The target is NH(3)-dependent NAD(+) synthetase (nadE) from Coprothermobacter proteolyticus.

Target sequence: MNTAMEETQRIEQFLRKALVSERKHGYLIGVSGGLDSAVVLKLLVQAVGKENVLGLILPDRDTEKKSTTLARSLLEQEKVPYKVISMTPLLRHLGVYKDMPLFLLPTRGLKESIVRRFYNDYTKKLNKPVFFAQWEEPPTQLPYFYEGIAYYRIKHRVRMATLYYYAEKNDYLLVGCTNLSERLIGFYVKYGDDVCDVAPIAHLYKTEVRQLSEYLSVPEDIRNRPPSPDLIPGITDEYSLGINYETLDQILAGLEEGKTAEDLKQLFPADIVELVINQVKFTQKLEGKPYMLKRA

Starting nanobody (VHH), numbered sequentially along the chain: DVQLVESGGGLVQPGGSLRLSCAASGFNFDDYAVGWFRQAPGKEREFIGAITFSGGSTYYAVSEKGRFTISRDNSKNTLYLQMNSLRPEDTAVYYCAAQESWYDLEDSSEFRYWGQGTLVTVSS

Computed backbone of the complex, before any changes:
Amino acid sequence: MNTAMEETQRIEQFLRKALVSERKHGYLIGVSGGLDSAVVLKLLVQAVGKENVLGLILPDRDTEKKSTTLARSLLEQEKVPYKVISMTPLLRHLGVYKDMPLFLLPTRGLKESIVRRFYNDYTKKLNKPVFFAQWEEPPTQLPYFYEGIAYYRIKHRVRMATLYYYAEKNDYLLVGCTNLSERLIGFYVKYGDDVCDVAPIAHLYKTEVRQLSEYLSVPEDIRNRPPSPDLIPGITDEYSLGINYETLDQILAGLEEGKTAEDLKQLFPADIVELVINQVKFTQKLEGKPYMLKRA
Amino acid sequence: DVQLVESGGGLVQPGGSLRLSCAASGFNFDDYAVGWFRQAPGKEREFIGAITFSGGSTYYAVSEKGRFTISRDNSKNTLYLQMNSLRPEDTAVYYCAAQESWYDLEDSSEFRYWGQGTLVTVSS
């Protein structure tokens, strides 16, 4: 990554050029109260002006109140108009909340504790963190395993649909907030949070996004939060991955520089290196197109 | 039950001042942007202004610039409208309203919760 100033200038020019190229007047952004969307919001305001940005906050029943509060606070500090649109009625109508009967638990703390117990049990039975295991058929029946996968993935897809509806209503481009770390290991939901018109931080590792957040003066209460999709109570990015972003990004950057698996195993635990390398290869196979017959 | 209850309306002479209050209950007032509308007899409901959920920013209709001040006290779940230099054309029923968003503030359909209104009459 260039200096934070140089990289900010590059991204801002990219954002301005995309509006001109697509003949659009502004950007629609989902603001989660997390780091990545906060950085992208700051870049948008600097690139095209606050009057040309519309924020959406898309909570559901399981969204932590702090996430919504932080998202509102940031949008108001930046003087960006925003809508808050609850996804809860749609998800309830689809039956999503019945598949995971968390409503039987009286407090968020209890919900988080129970969910973490299931994740810990899955990790033990699958002998790897749940994120990496989701692509495998479990050797024994795991309660709520496939329901849990469907549970979090549908939330991303409902968000994507809602975001595009409002982008099209306003004749705006949809900006995405996925970073390079997430792209390389497939830490996104296909046809969900990976879908956008413009992806201004997709070339930056998570740790580089953190560096930009300091330069852009993203509030400390956002910068200091553990990264989380905030879709299932108690589950952060690093909890699901079983790896912190500092370690993940050093391995990914080493691979970009041409280091071998053996080189990386000199610096990091061998099992972690193998998990990351195998996931990067697997993610390359997941690229985005339906199987199609060739024209005869 | 969600309630927004306006108070402080009444008869005032031209050039006078009046302070309206709106007491909120039944919802988390701190999570809402709140604002004031008014409706004169035979006219459409008119936006006056709004204040962000934190109280950090205000937005006023152009016609009301400089005479009216909106404030909120989240510890008391109360929204205020200070009206100065009142004119006979300010005679209306004044409503408070709340929404979760900060978007298209002059469109009354964007506001989810409404008070019953308080009458302000400006007359000699």

Every structure and binding effect described here is computed rather than measured.

What happens when the binder takes D31E in CDR1 together with T52S in CDR2?

The variant outperforms the starting design in silico and becomes the incumbent, the design to beat. D31 forms salt bridges with target K65 and R72 and a backbone hydrogen bond to R72; the longer E31 keeps the K65 bridge and simply rests against R72. S52, a methyl group smaller than threonine, still hydrogen-bonds to target E76 but no longer packs against it. Elsewhere in the binder, the G56 backbone gains a hydrogen bond to E76, and the E100 backbone loses one to R72. Both substitutions carry forward, and neither can be credited alone.

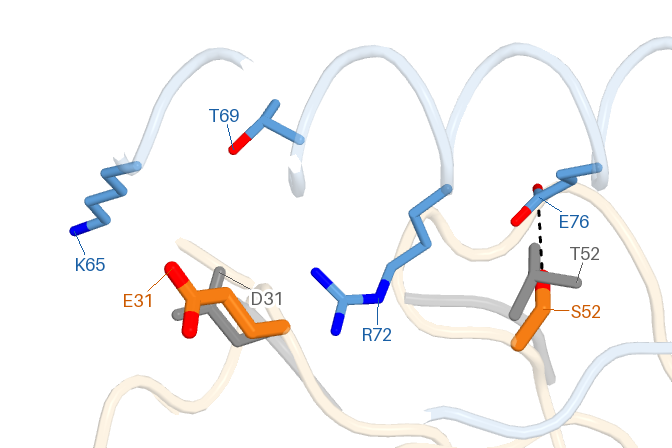
D31E and T52S are shown near target K65, T69, R72 and E76, with old side chains in gray, new ones in orange and target residues in blue. The close-ups each come from a single predicted structure, whose polar contacts are dashed; the description keeps to bonds found in a majority of the models.

How does S101V, in CDR3, compare with the incumbent?

It is far inferior by the score, so serine stays. S101 lies against target K83 and hydrogen-bonds to the backbone of target V84. Valine has no hydroxyl and branches close to the main chain, which may crowd this target strand. The variant has no reliable pose in which to check that inference.

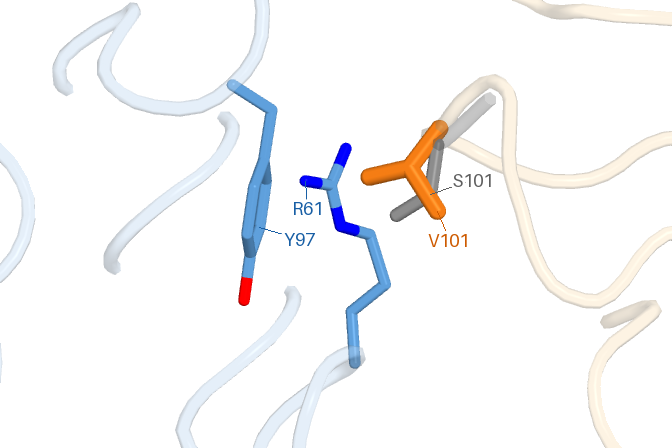
S101V is shown with target R61 and Y97, the old binder overlaid on the new pose.

What does F53K do in CDR2?

It is predicted to weaken binding greatly and is dropped. The F53 ring packs against R72, S73 and E76 on a target helix, whereas the lysine variant cannot be placed with confidence. Lysine could in principle pair with E76, but it removes a nonpolar surface and may be repelled by R72.

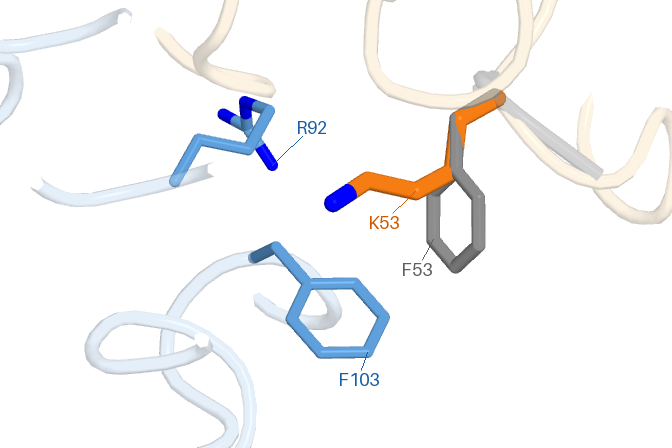
F53K appears with target R92 and F103, the old binder superimposed on the new pose.

And F53Y, at the same position?

The modelled interface improves, and Y53 joins the incumbent. Tyrosine preserves the ring's packing against target R72 and E76, while the contact with target S73 becomes a hydrogen bond to its backbone. A ring tipped with a hydroxyl plausibly suits this polar helix surface.

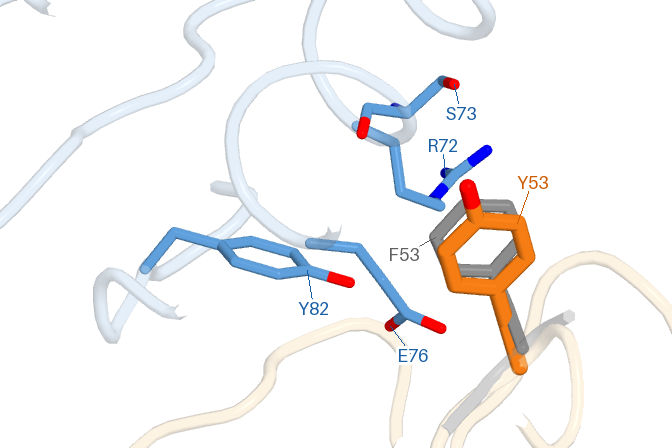
F53Y is drawn with target R72, S73, E76 and Y82.

What follows from S54R, one residue along in CDR2?

This variant underperforms badly in silico, and S54 is retained. Serine supplies another hydrogen bond to target E76; with arginine, no dependable pose emerges. Although its charge complements glutamate, arginine is probably too long for a spot where a short hydroxyl already reaches its partner.

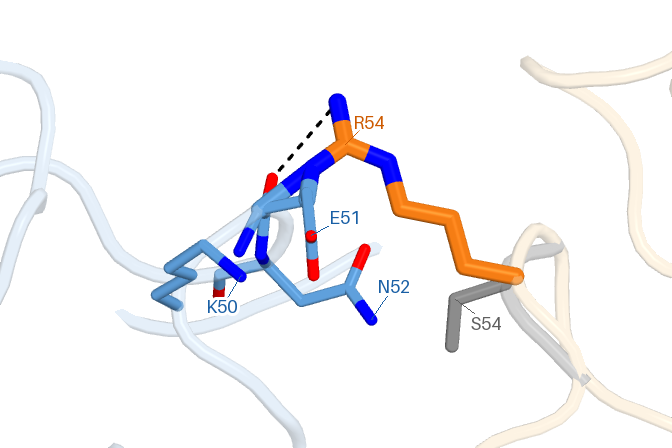
S54R is shown with target K50, E51 and N52, the old binder laid over the new pose.

How does the binder fare with W102M in CDR3?

The modelled interface deteriorates sharply, so tryptophan remains. W102 packs against target Y82, and their backbones share a hydrogen bond. Methionine could make the same backbone bond, yet the variant's placement is uncertain. This suggests that the broad, rigid indole helps seat the loop in a way a flexible side chain cannot.

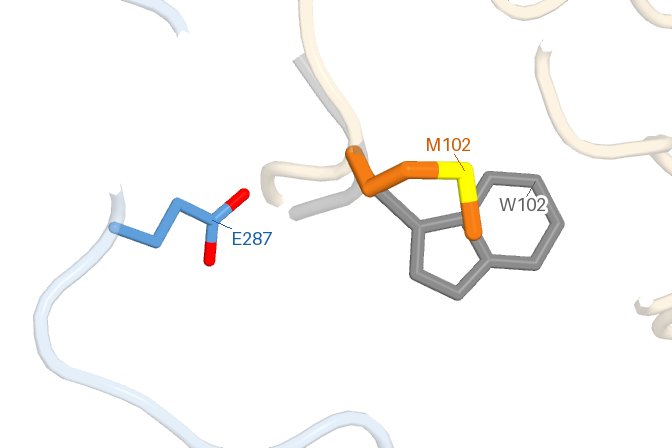
W102M appears with target E287, the old binder aligned to the new pose.

What is the effect of reversing a CDR3 charge with E100K?

The substitution is expected to reduce affinity substantially and is not kept. In the incumbent, E100 rests against target V84, while the contacts of K100 cannot be reliably assigned. The site includes target R72 and K83, so exchanging a negative charge for a positive one likely introduces repulsion.

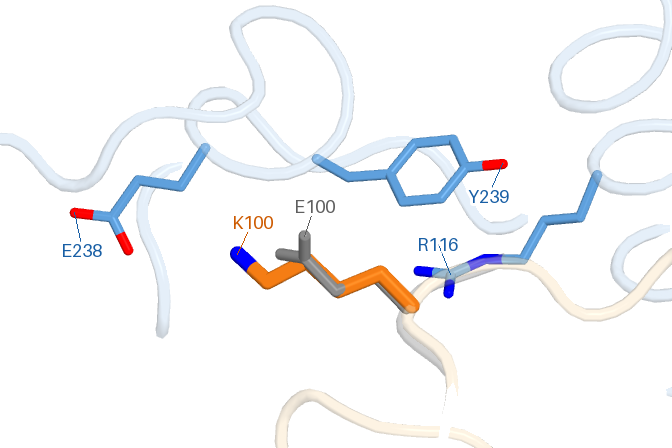
E100K is drawn with target R116, E238 and Y239, the old binder overlaid on the new pose.

Where does G56R, in CDR2, rank?

It is markedly inferior by the score, and the incumbent stands. G56 hydrogen-bonds to target E76 through its backbone, and the arginine variant yields no trustworthy pose. Glycine permits turns that other residues adopt poorly, so the loop may need its flexibility, its small size or both.

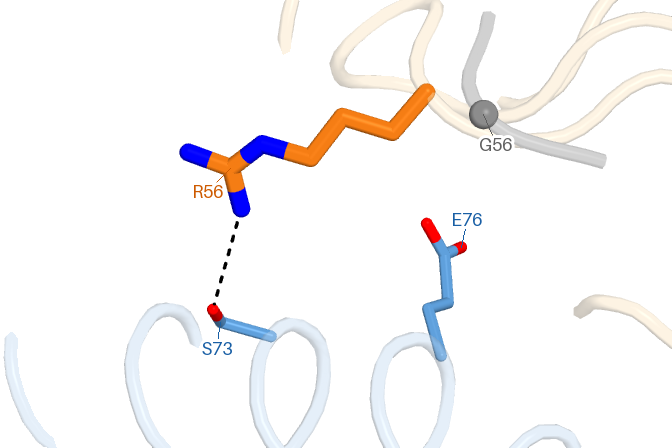
G56R is shown with target S73 and E76.

What comes of S101L in CDR3?

Binding is predicted to weaken greatly, and leucine is set aside. Serine's contacts with target K83 and the V84 backbone give way to an unresolved binding arrangement. Leucine branches farther out than valine and still fares poorly, which points to limited room beside the target strand.

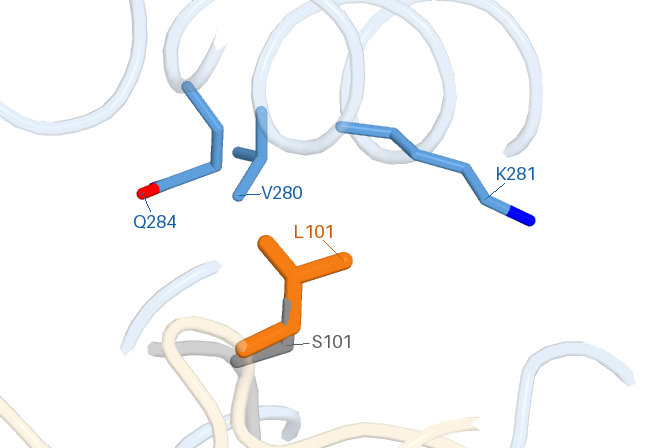
S101L appears with target V280, K281 and Q284, the old binder superimposed on the new pose.

What about S101G?

This substitution is expected to enhance affinity and enters the incumbent. Glycine gives up serine's packing on target K83 and its hydrogen bond to target V84, making only glancing contact with that strand. Its binder neighbor E100, however, gains a salt bridge with target R72 and a backbone-to-backbone hydrogen bond with V84. Removing the side chain seems to let the loop settle into a better fit, consistent with the results for valine and leucine.

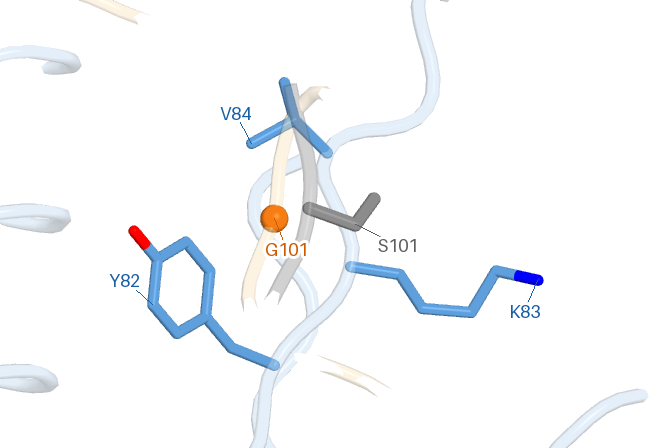
S101G is drawn with target Y82, K83 and V84.

How does S52W in CDR2 affect the design?

The modelled interface deteriorates severely, so S52 stays. Serine hydrogen-bonds to target E76, whereas the tryptophan variant finds no convincing pose. Threonine and serine both make that bond with a small hydroxyl-bearing side chain, and an indole probably cannot fit in their place.

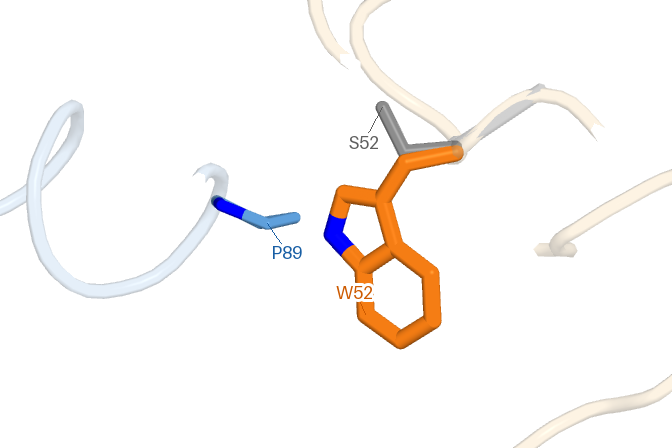
S52W is shown with target P89, the old binder laid over the new pose.

Does Y103K, in CDR3, change the prediction?

The variant underperforms by a wide margin in silico and is discarded. Y103 lies against target L54 and K83, and no contacts can be trusted for its replacement. An aromatic ring suits both leucine and the hydrocarbon stretch of a lysine, while K103 would presumably offer less packing surface and bring like charges together.

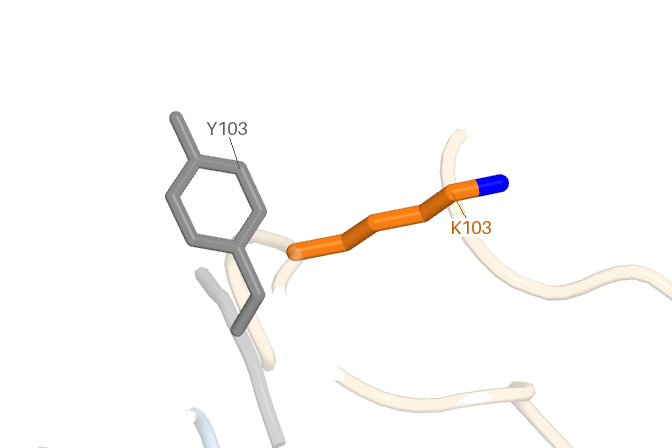
Y103K is shown with the old binder overlaid on the new pose and no target residue near enough to draw.

What results from Y53V in CDR2?

Predicted binding is essentially unchanged, and the incumbent keeps Y53. Valine still packs against target R72 and E76 but lacks the hydrogen bond to the S73 backbone. Binder S54 gains packing and a backbone hydrogen bond with E76, while binder E31 loses its salt bridge to target K65. These shifts may offset each other, and in this background neither the ring nor its hydroxyl appears essential.

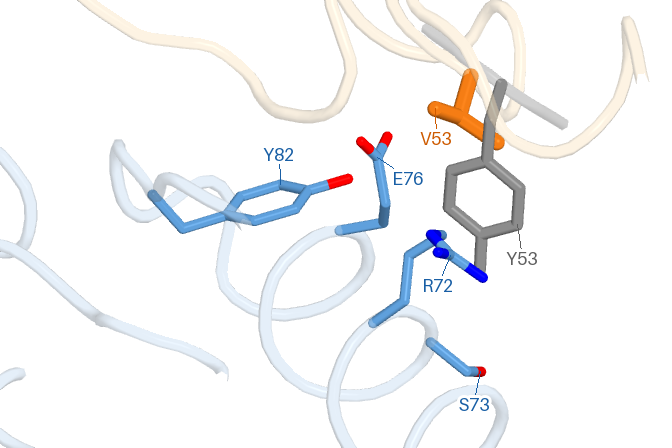
Y53V appears with target R72, S73, E76 and Y82.

How do Y53K in CDR2 and E100F in CDR3 perform together?

The pair is far inferior by the score, and neither substitution is adopted. In the incumbent, Y53 engages target R72, S73 and E76, and E100 links target R72 and V84; the variant cannot be positioned reliably. Lysine at 53 has already fared poorly alone, and phenylalanine cannot form a salt bridge, but their separate shares in this result are unknown.

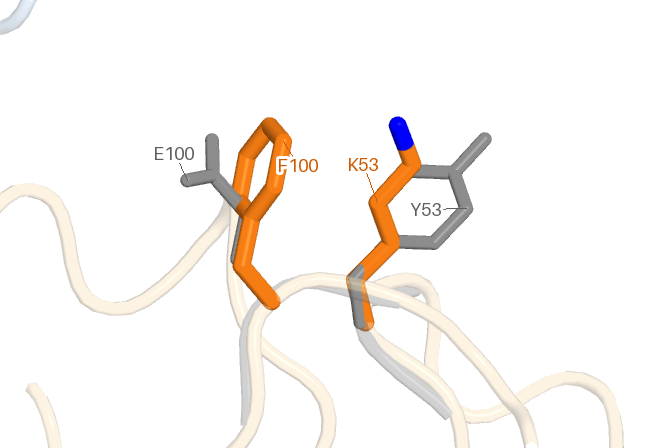
Y53K and E100F are shown with the old binder aligned to the new pose and no target residue close enough to draw.

The best design overall carries D31E, T52S, F53Y and S101G. It far outperforms the start in silico, and its interface is predicted with moderate confidence.

Final sequence: DVQLVESGGGLVQPGGSLRLSCAASGFNFDEYAVGWFRQAPGKEREFIGAISYSGGSTYYAVSEKGRFTISRDNSKNTLYLQMNSLRPEDTAVYYCAAQEGWYDLEDSSEFRYWGQGTLVTVSS

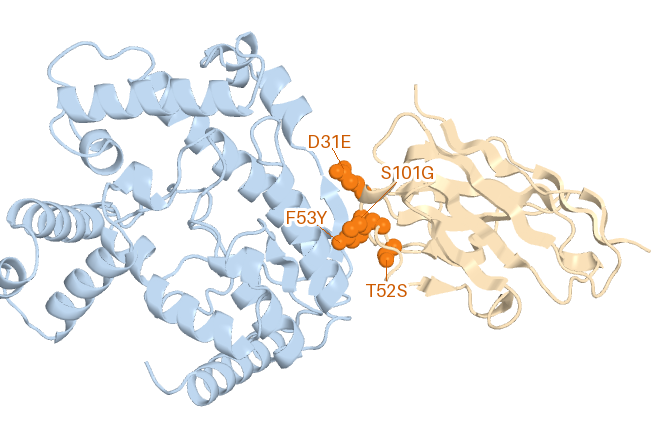
The whole final complex is shown with the target in pale blue, the binder in pale orange and the side chains that differ from the start as orange spheres.

The predictions favor a binder that engages both the target's helical surface from K65 to E76 and its strand from Y82 to V84. On the helical side, they favor small hydroxyl side chains at binder positions 52 and 54 to hydrogen-bond with target E76, along with glycine at 56. Binder position 53 calls for an uncharged packing residue, with tyrosine and valine about equal.

Along the strand, the preferred binder has glycine at 101, followed by aromatic W102 against target Y82 and Y103 against target L54 and K83. Acidic side chains complement the site's positive charges: binder E31, E100 and E110 pair with target K65, R72 and K83, respectively, although E110 is never varied.

The predictions argue against lysine at binder positions 53, 100 and 103, arginine at 54 and 56, bulky side chains at 52 and 101, and methionine in place of W102.